# Fitting an antibody Fv to a YlxR domain surface

How can a binder cover exposed hydrophobic side chains while accommodating the charged groups beside them? That was the problem posed by this site on a YlxR domain-containing protein from Mycoplasmatota. All structures and binding changes here came from computational prediction, not laboratory measurement.

Target: MNEKNNYSRKCVVTNKIFPIDELIRFDYNKIENKVTLDLEKNKKGRGCYLLNNQELWTIFFSKKCLNRSFKTNLSSKDYEVLYKELEEVLWRKKQTE

Starting Fv: VH: QVQLVQSGAEVKKPGSSVKVSCKASGGTSSNSLVSWVRQAPGQGLEWMGWILPGYDYENYAQKFQGRVIITADESSNTAYMELNSLKSEDTAVYYCAKSSRERISGRGYRYRFGLAIWGQGTMVTVSS VL: DIVLTQTPLSLPVSLGDQASISCRSSQSVLEVFGVNLVHWYLQKPGQSPKLLIYKVSNRASGVPDRFSGSGSGTDFTLKISRVEAEDLGVYFCSQKDEDMRSTFGAGTKLELK

Backbone model:
Amino acid sequence: MNEKNNYSRKCVVTNKIFPIDELIRFDYNKIENKVTLDLEKNKKGRGCYLLNNQELWTIFFSKKCLNRSFKTNLSSKDYEVLYKELEEVLWRKKQTE
Amino acid sequence: QVQLVQSGAEVKKPGSSVKVSCKASGGTSSNSLVSWVRQAPGQGLEWMGWILPGYDYENYAQKFQGRVIITADESSNTAYMELNSLKSEDTAVYYCAKSSRERISGRGYRYRFGLAIWGQGTMVTVSS
Amino acid sequence: DIVLTQTPLSLPVSLGDQASISCRSSQSVLEVFGVNLVHWYLQKPGQSPKLLIYKVSNRASGVPDRFSGSGSGTDFTLKISRVEAEDLGVYFCSQKDEDMRSTFGAGTKLELK
Repeated sequence: MNEKNNYSRKCVVTNKIFPIDELIRFDYNKIENKVTLDLEKNKKGRGCYLLNNQELWTIFFSKKCLNRSFKTNLSSKDYEVLYKELEEVLWRKKQTE
Repeated sequence: QVQLVQSGAEVKKPGSSVKVSCKASGGTSSNSLVSWVRQAPGQGLEWMGWILPGYDYENYAQKFQGRVIITADESSNTAYMELNSLKSEDTAVYYCAKSSRERISGRGYRYRFGLAIWGQGTMVTVSS
Repeated sequence: DIVLTQTPLSLPVSLGDQASISCRSSQSVLEVFGVNLVHWYLQKPGQSPKLLIYKVSNRASGVPDRFSGSGSGTDFTLKISRVEAEDLGVYFCSQKDEDMRSTFGAGTKLELK
């Protein structure tokens, strides 16, 4: 089947370029001042990308990379919610590989 | 079930370099950092750095910055640690190590942060 | 770098004794969602270190329940409720920071009286 996602983006932790299918996208909706996990990569806000490797998730959340990337003030609780959502969804996907 | 097998012992002269290999078997190397830790005779453990294989992304302890180069070859599942400008103080056992995943009933796997998997160690002796 | 100070450096015991090892950090250790990234290892003579406890209190696979870990912030403790011969060796605490960099304590040698 044809690939829809034939582009690459920079991982905010490593600052290196990866194919989009290796990346996790977070979406910032500036009007609502809301950050969400964008699994389908189809949301319209500003994007921030993270390589899909678990040890980088710890660095990403500990350094509050979304706050810097989106110039916003997410709390530790906000990050905890995103991390738990990410852990639940992507652990399931990794099991099937 | 991941195993780390390191290259054999080496005897080096001061001023030379050593390159220790660490080969992973059991098939999960691309998803975790490979760390390097050394231990001088009768001394404690000293972290040197890590690499995320396949992504050219590494981090070094300040003490070793500029002298250590950690690399990985994804095709052979092998990581390397090269230490340059050797001194007698670099005589130590060099370990590679990595974290593991642990099965969680009903939720798949949870990532562990401790170094659960260790190589057998490589003795490097620096003497004239 | 965060310095980890272990006490005691040598802990002589009799088999069946309770043992307690302290690890104190020079500054607050990183929390990942409320849990410090502090780990404990046992190294027996001639062997590689083995992970005992990760994230303060979680036992690694195959570690008996006589081992327990506790603590927060700067003070962490490993306890062995009843020391067995296989528990003898050197115990190391460690921590990971936000870049996944590690430091280790100097070690505590658990040995027979």

Numbering is sequential along each chain, not an antibody scheme. Binder residues are marked heavy or light, and all others belong to the target. The parent is the best design at each point.

## Heavy CDR2 and the light-chain loops

Heavy Y57V + light D99T left predicted binding essentially unchanged. Heavy Val57 kept the contact with Thr14 but lost Leu56, and light Thr99 gave up a salt bridge to Lys63. Neither interaction seemed essential, though a new backbone hydrogen bond between heavy Arg107 and Trp91 may have compensated. The parent stayed.

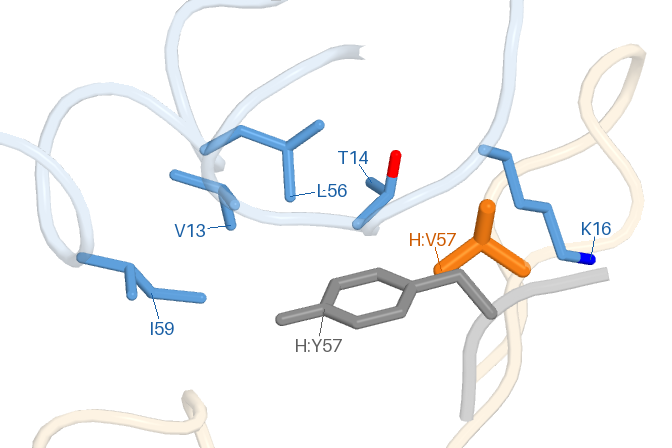
Heavy Y57V, with the old side chain gray, the new one orange, and target residues including Thr14 and Leu56 blue. Here and below, any dashes link polar atoms that lie close in one sampled model; a bond that most other predictions lack is treated as absent in the text.

Heavy Y55R + R101Y gave a predicted gain and became the parent. Heavy Arg55 still lay against Phe18 and Leu51 and added a salt bridge to Glu22, a natural fit for a hydrocarbon stem with a charged tip. Heavy Tyr101 packed against Gln54, which arginine had only grazed. Either edit could have been responsible.

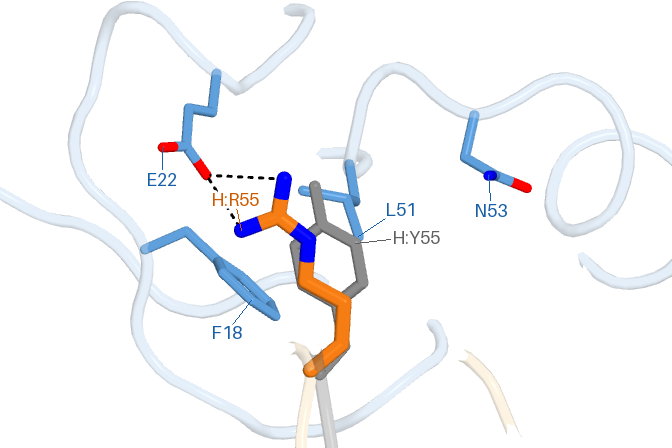
Heavy Y55R beside target Phe18, Glu22 and Leu51.

With light F33Y + D99Q, computed binding went down, and the candidate was dropped. Light Tyr33 kept Glu80 and Tyr83 but traded Phe61 and Tyr79 for Lys84, while light Gln99 lost the Lys63 bridge. Since losing that bridge had been tolerated earlier, the hydroxyl may have suited this aromatic patch poorly.

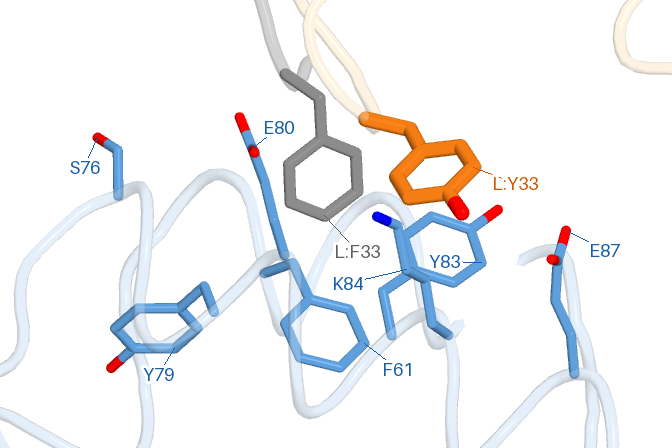
Light F33Y among target Phe61, Tyr79, Tyr83 and Lys84.

Heavy L52S + D56W + Y101P produced a large predicted loss and was discarded. Heavy Ser52 no longer reached Leu56, heavy Trp56 lost aspartate's salt bridge and backbone hydrogen bond to Lys16, and heavy Pro101 left Gln54. The pose shifted, perhaps because several supports went at once.

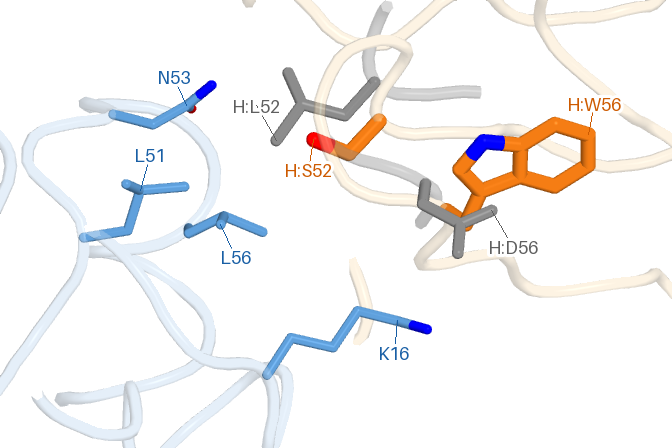
Heavy L52S + D56W near target Lys16 and Leu56.

## Heavy CDR3 and the Gln54–Leu56 stretch

Heavy Y57F + Y111S was less likely to bind, by the model, so the parent stood. Heavy Phe57 retained Val13, Thr14 and Leu56. Heavy Ser111 kept the backbone hydrogen bond to Gln54 but lost tyrosine's packing against Gln54 and Glu55, and the pose moved. That made serine the likelier cause.

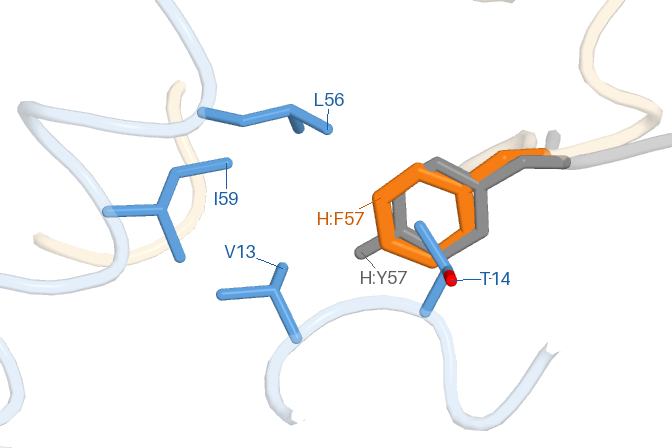
Heavy Y57F with target Val13, Thr14 and Leu56.

Heavy Y109H + Y111R made no clear difference to computed binding and was not kept. Heavy His109 made only glancing contact, like its predecessor. Heavy Arg111 preserved both the backbone bond and the packing along Gln54 and Glu55, suggesting that a long side chain could replace the ring.

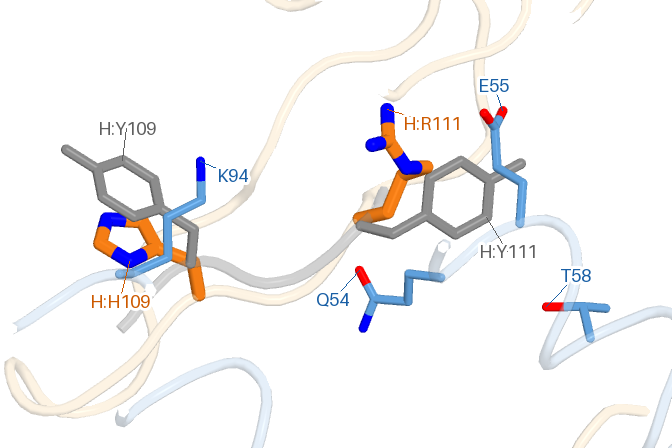
Heavy Y109H + Y111R near target Gln54, Glu55 and Thr58.

Heavy L52F + R110G was expected to reduce affinity and was set aside. Heavy Phe52 reached Leu51 and Asn53 as well as Leu56, but heavy Gly110 forfeited a salt bridge to Glu87, and neighbouring heavy Tyr111 lost its backbone bond to Gln54. Glycine may have loosened the loop.

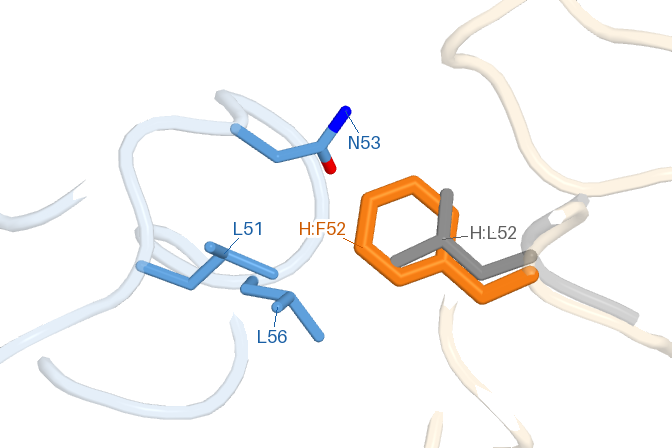
Heavy L52F beside target Leu51, Asn53 and Leu56.

Heavy Y57F + heavy R110L + light V32F improved predicted binding, and all three edits were carried forward. Light Phe32 rested against Thr58 and Tyr83, whereas valine had merely brushed Thr58. Heavy Leu110 replaced the Glu87 bridge with packing, and heavy Phe57 kept the same partners. The added light-chain ring offered a plausible explanation, though it was not tested alone.

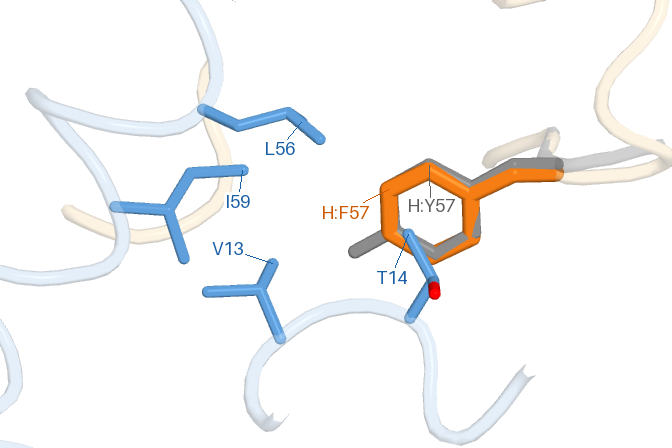
Heavy Y57F among target Val13, Thr14, Leu56 and Ile59.

After heavy R55Y + S99T + R107N, computed binding held level and the parent remained. Heavy Tyr55 lost the Glu22 bridge, and heavy Asn107 lost the packing and backbone bond to Trp91. Heavy Thr99 gained a hydrogen bond to Glu55, which may have offset those losses.

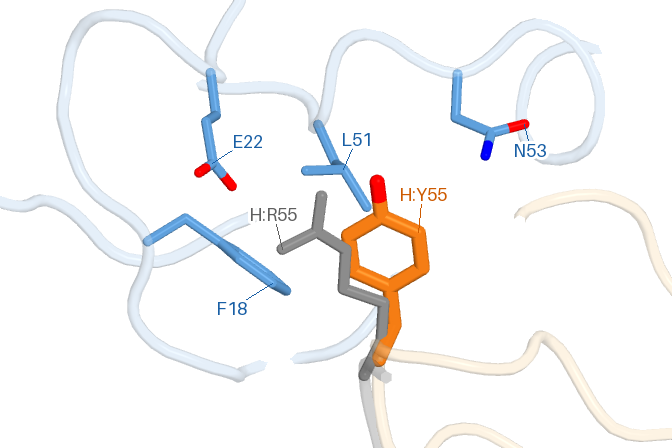
Heavy R55Y near target Phe18, Glu22 and Leu51.

## The CDR1 loops and their neighbours

Heavy L33R + L52G sharply reduced predicted binding and was rejected. In the parent, these leucines lay against Glu55 and Leu56, respectively. The candidate could not be placed reliably, so its contacts are unknown, but removing both nonpolar side chains may have undermined the site.

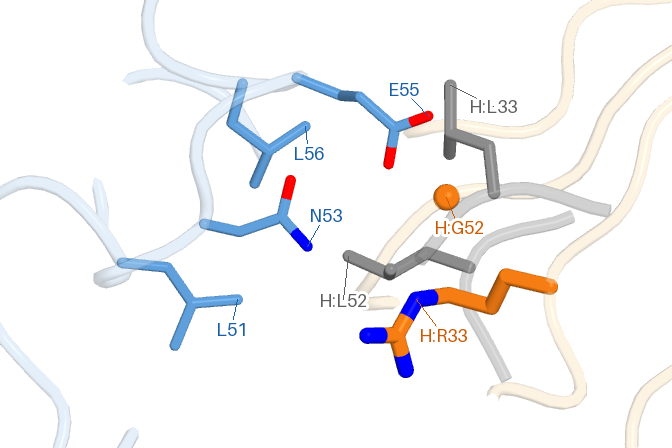
Heavy L33R + L52G laid onto the parent's pose, near target Glu55 and Leu56.

Heavy N31Q + light F32V brought a predicted loss and went no further. Heavy Gln31 kept the backbone hydrogen bond to Asn53, while light Val32 surrendered the packing against Thr58 and Tyr83. This strengthened the case for a ring at light position 32.

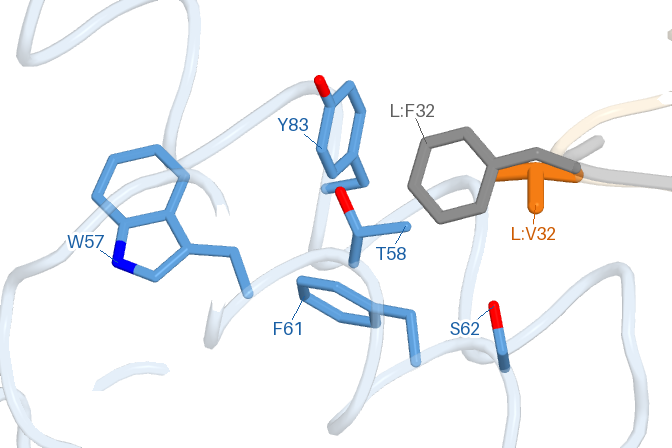
Light F32V beside target Trp57, Thr58 and Tyr83.

With heavy Y101E + R107S, computed binding fell, leaving the parent in place. Heavy Glu101 lost Gln54 and heavy Ser107 lost Trp91. Weakening the Trp91 contact had been tolerated before, so an acid near target Glu55 may have been the greater problem.

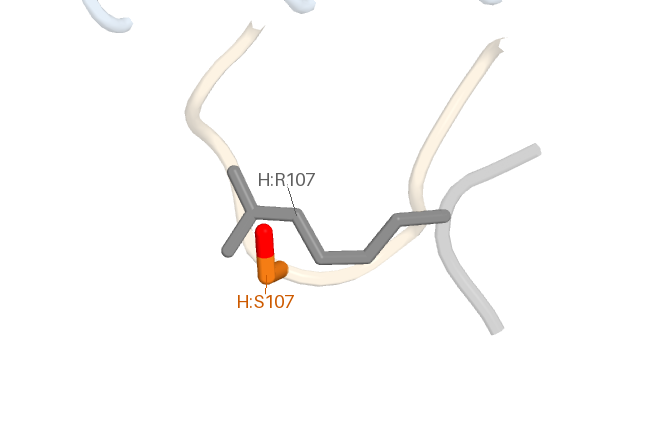
Heavy R107S, with the parent laid onto the new pose and no target residue close enough to draw.

Heavy L33F + L52A + Y101R was about as likely to bind as the parent, by the model, and was not adopted. Heavy Ala52 lost Leu56, and heavy Arg101 only skimmed Gln54. However, heavy Phe33 kept Glu55 and extended to Leu56 and Ile59, apparently covering for the missing leucine at heavy position 52.

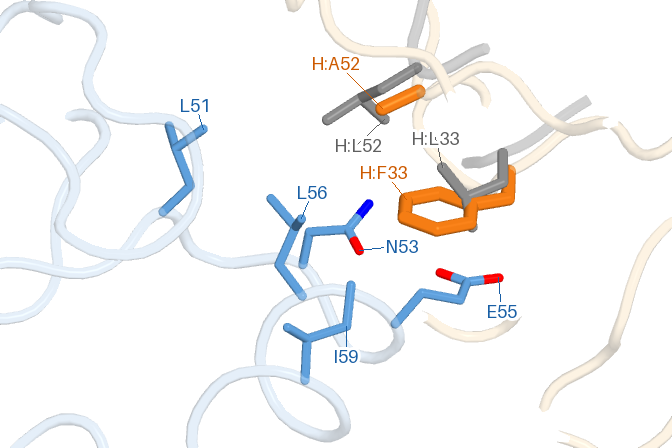
Heavy L33F + L52A around target Glu55, Leu56 and Ile59.

## The target's glutamates and Trp91

Heavy R55K + G108R was expected to enhance affinity and became the parent. Heavy Lys55 preserved the contacts with Phe18, Leu51 and Glu22. Heavy Arg108 lay against Trp91, offering the indole a surface that glycine lacked, and heavy Asp56 regained a salt bridge to Lys16. Either addition could have contributed.

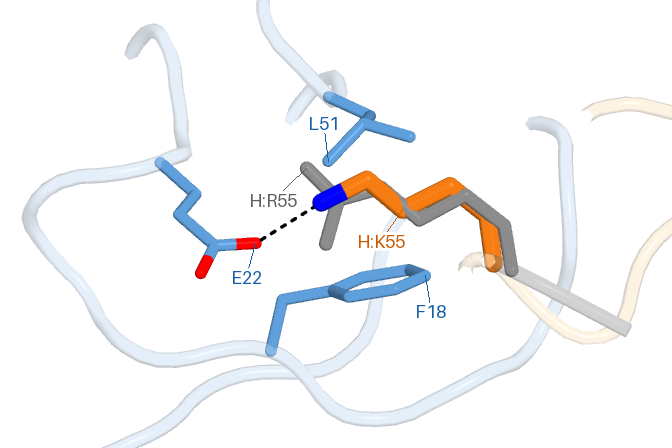
Heavy R55K with target Phe18, Glu22 and Leu51.

Heavy L33Y + Y111E lowered predicted binding and was dropped. Heavy Tyr33 still packed against and hydrogen-bonded to Glu55, but heavy Glu111 abandoned Gln54 and Glu55, plausibly through charge repulsion. Farther away, heavy Lys55 lost Phe18 and Glu22.

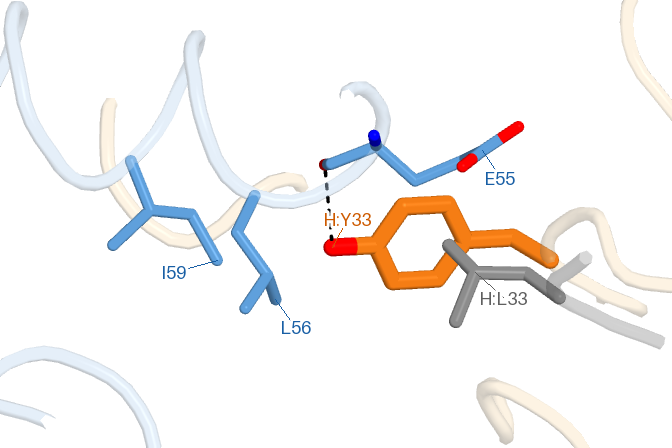
Heavy L33Y near target Glu55, Leu56 and Ile59.

Heavy S99E + R108Y left computed binding about the same, and the parent was retained. Heavy Tyr108 exchanged Trp91 for Lys93 and Glu97. Heavy Glu99 pressed against Glu55 despite their like charges, and the contacts did not explain why this was tolerated.

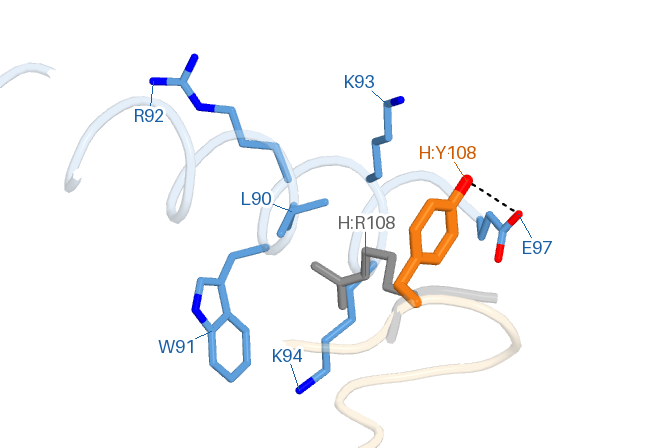
Heavy R108Y beside target Trp91, Lys93 and Glu97.

## The whole interface

The best design combined heavy Y55K + Y57F + R101Y + G108R + R110L with light V32F. It showed a large predicted gain over the start, with a confidently modelled interface.

Final Fv: VH: QVQLVQSGAEVKKPGSSVKVSCKASGGTSSNSLVSWVRQAPGQGLEWMGWILPGKDFENYAQKFQGRVIITADESSNTAYMELNSLKSEDTAVYYCAKSSYERISGRRYLYRFGLAIWGQGTMVTVSS VL: DIVLTQTPLSLPVSLGDQASISCRSSQSVLEFFGVNLVHWYLQKPGQSPKLLIYKVSNRASGVPDRFSGSGSGTDFTLKISRVEAEDLGVYFCSQKDEDMRSTFGAGTKLELK

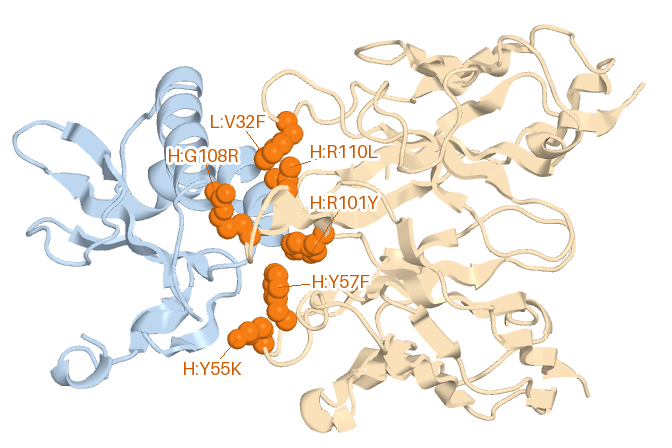
The final complex, with the target pale blue, the binder pale orange and side chains that differ from the start as orange spheres.

The predictions favor broad packing along target Gln54 to Ile59. That means nonpolar side chains at heavy 33, 52 and 57, tyrosine at heavy 101, and tyrosine or arginine at heavy 111. They also favor phenylalanines at light 32 and 33, against the aromatic patch around Tyr83.

Around that core, they favor a long cation at heavy 55 for Phe18, Leu51 and Glu22, aspartate at heavy 56 for Lys16, and a large side chain at heavy 108 near Trp91. Individual salt bridges often seemed dispensable.

Because edits always came in groups, these preferences are inferences. The predictions argue against acids at heavy 101 or 111, proline at heavy 101, glycine at heavy 110, small side chains at heavy 111 or light 32, a hydroxyl on light Phe33, and shrinking heavy 52 without a neighbour to cover target Leu56.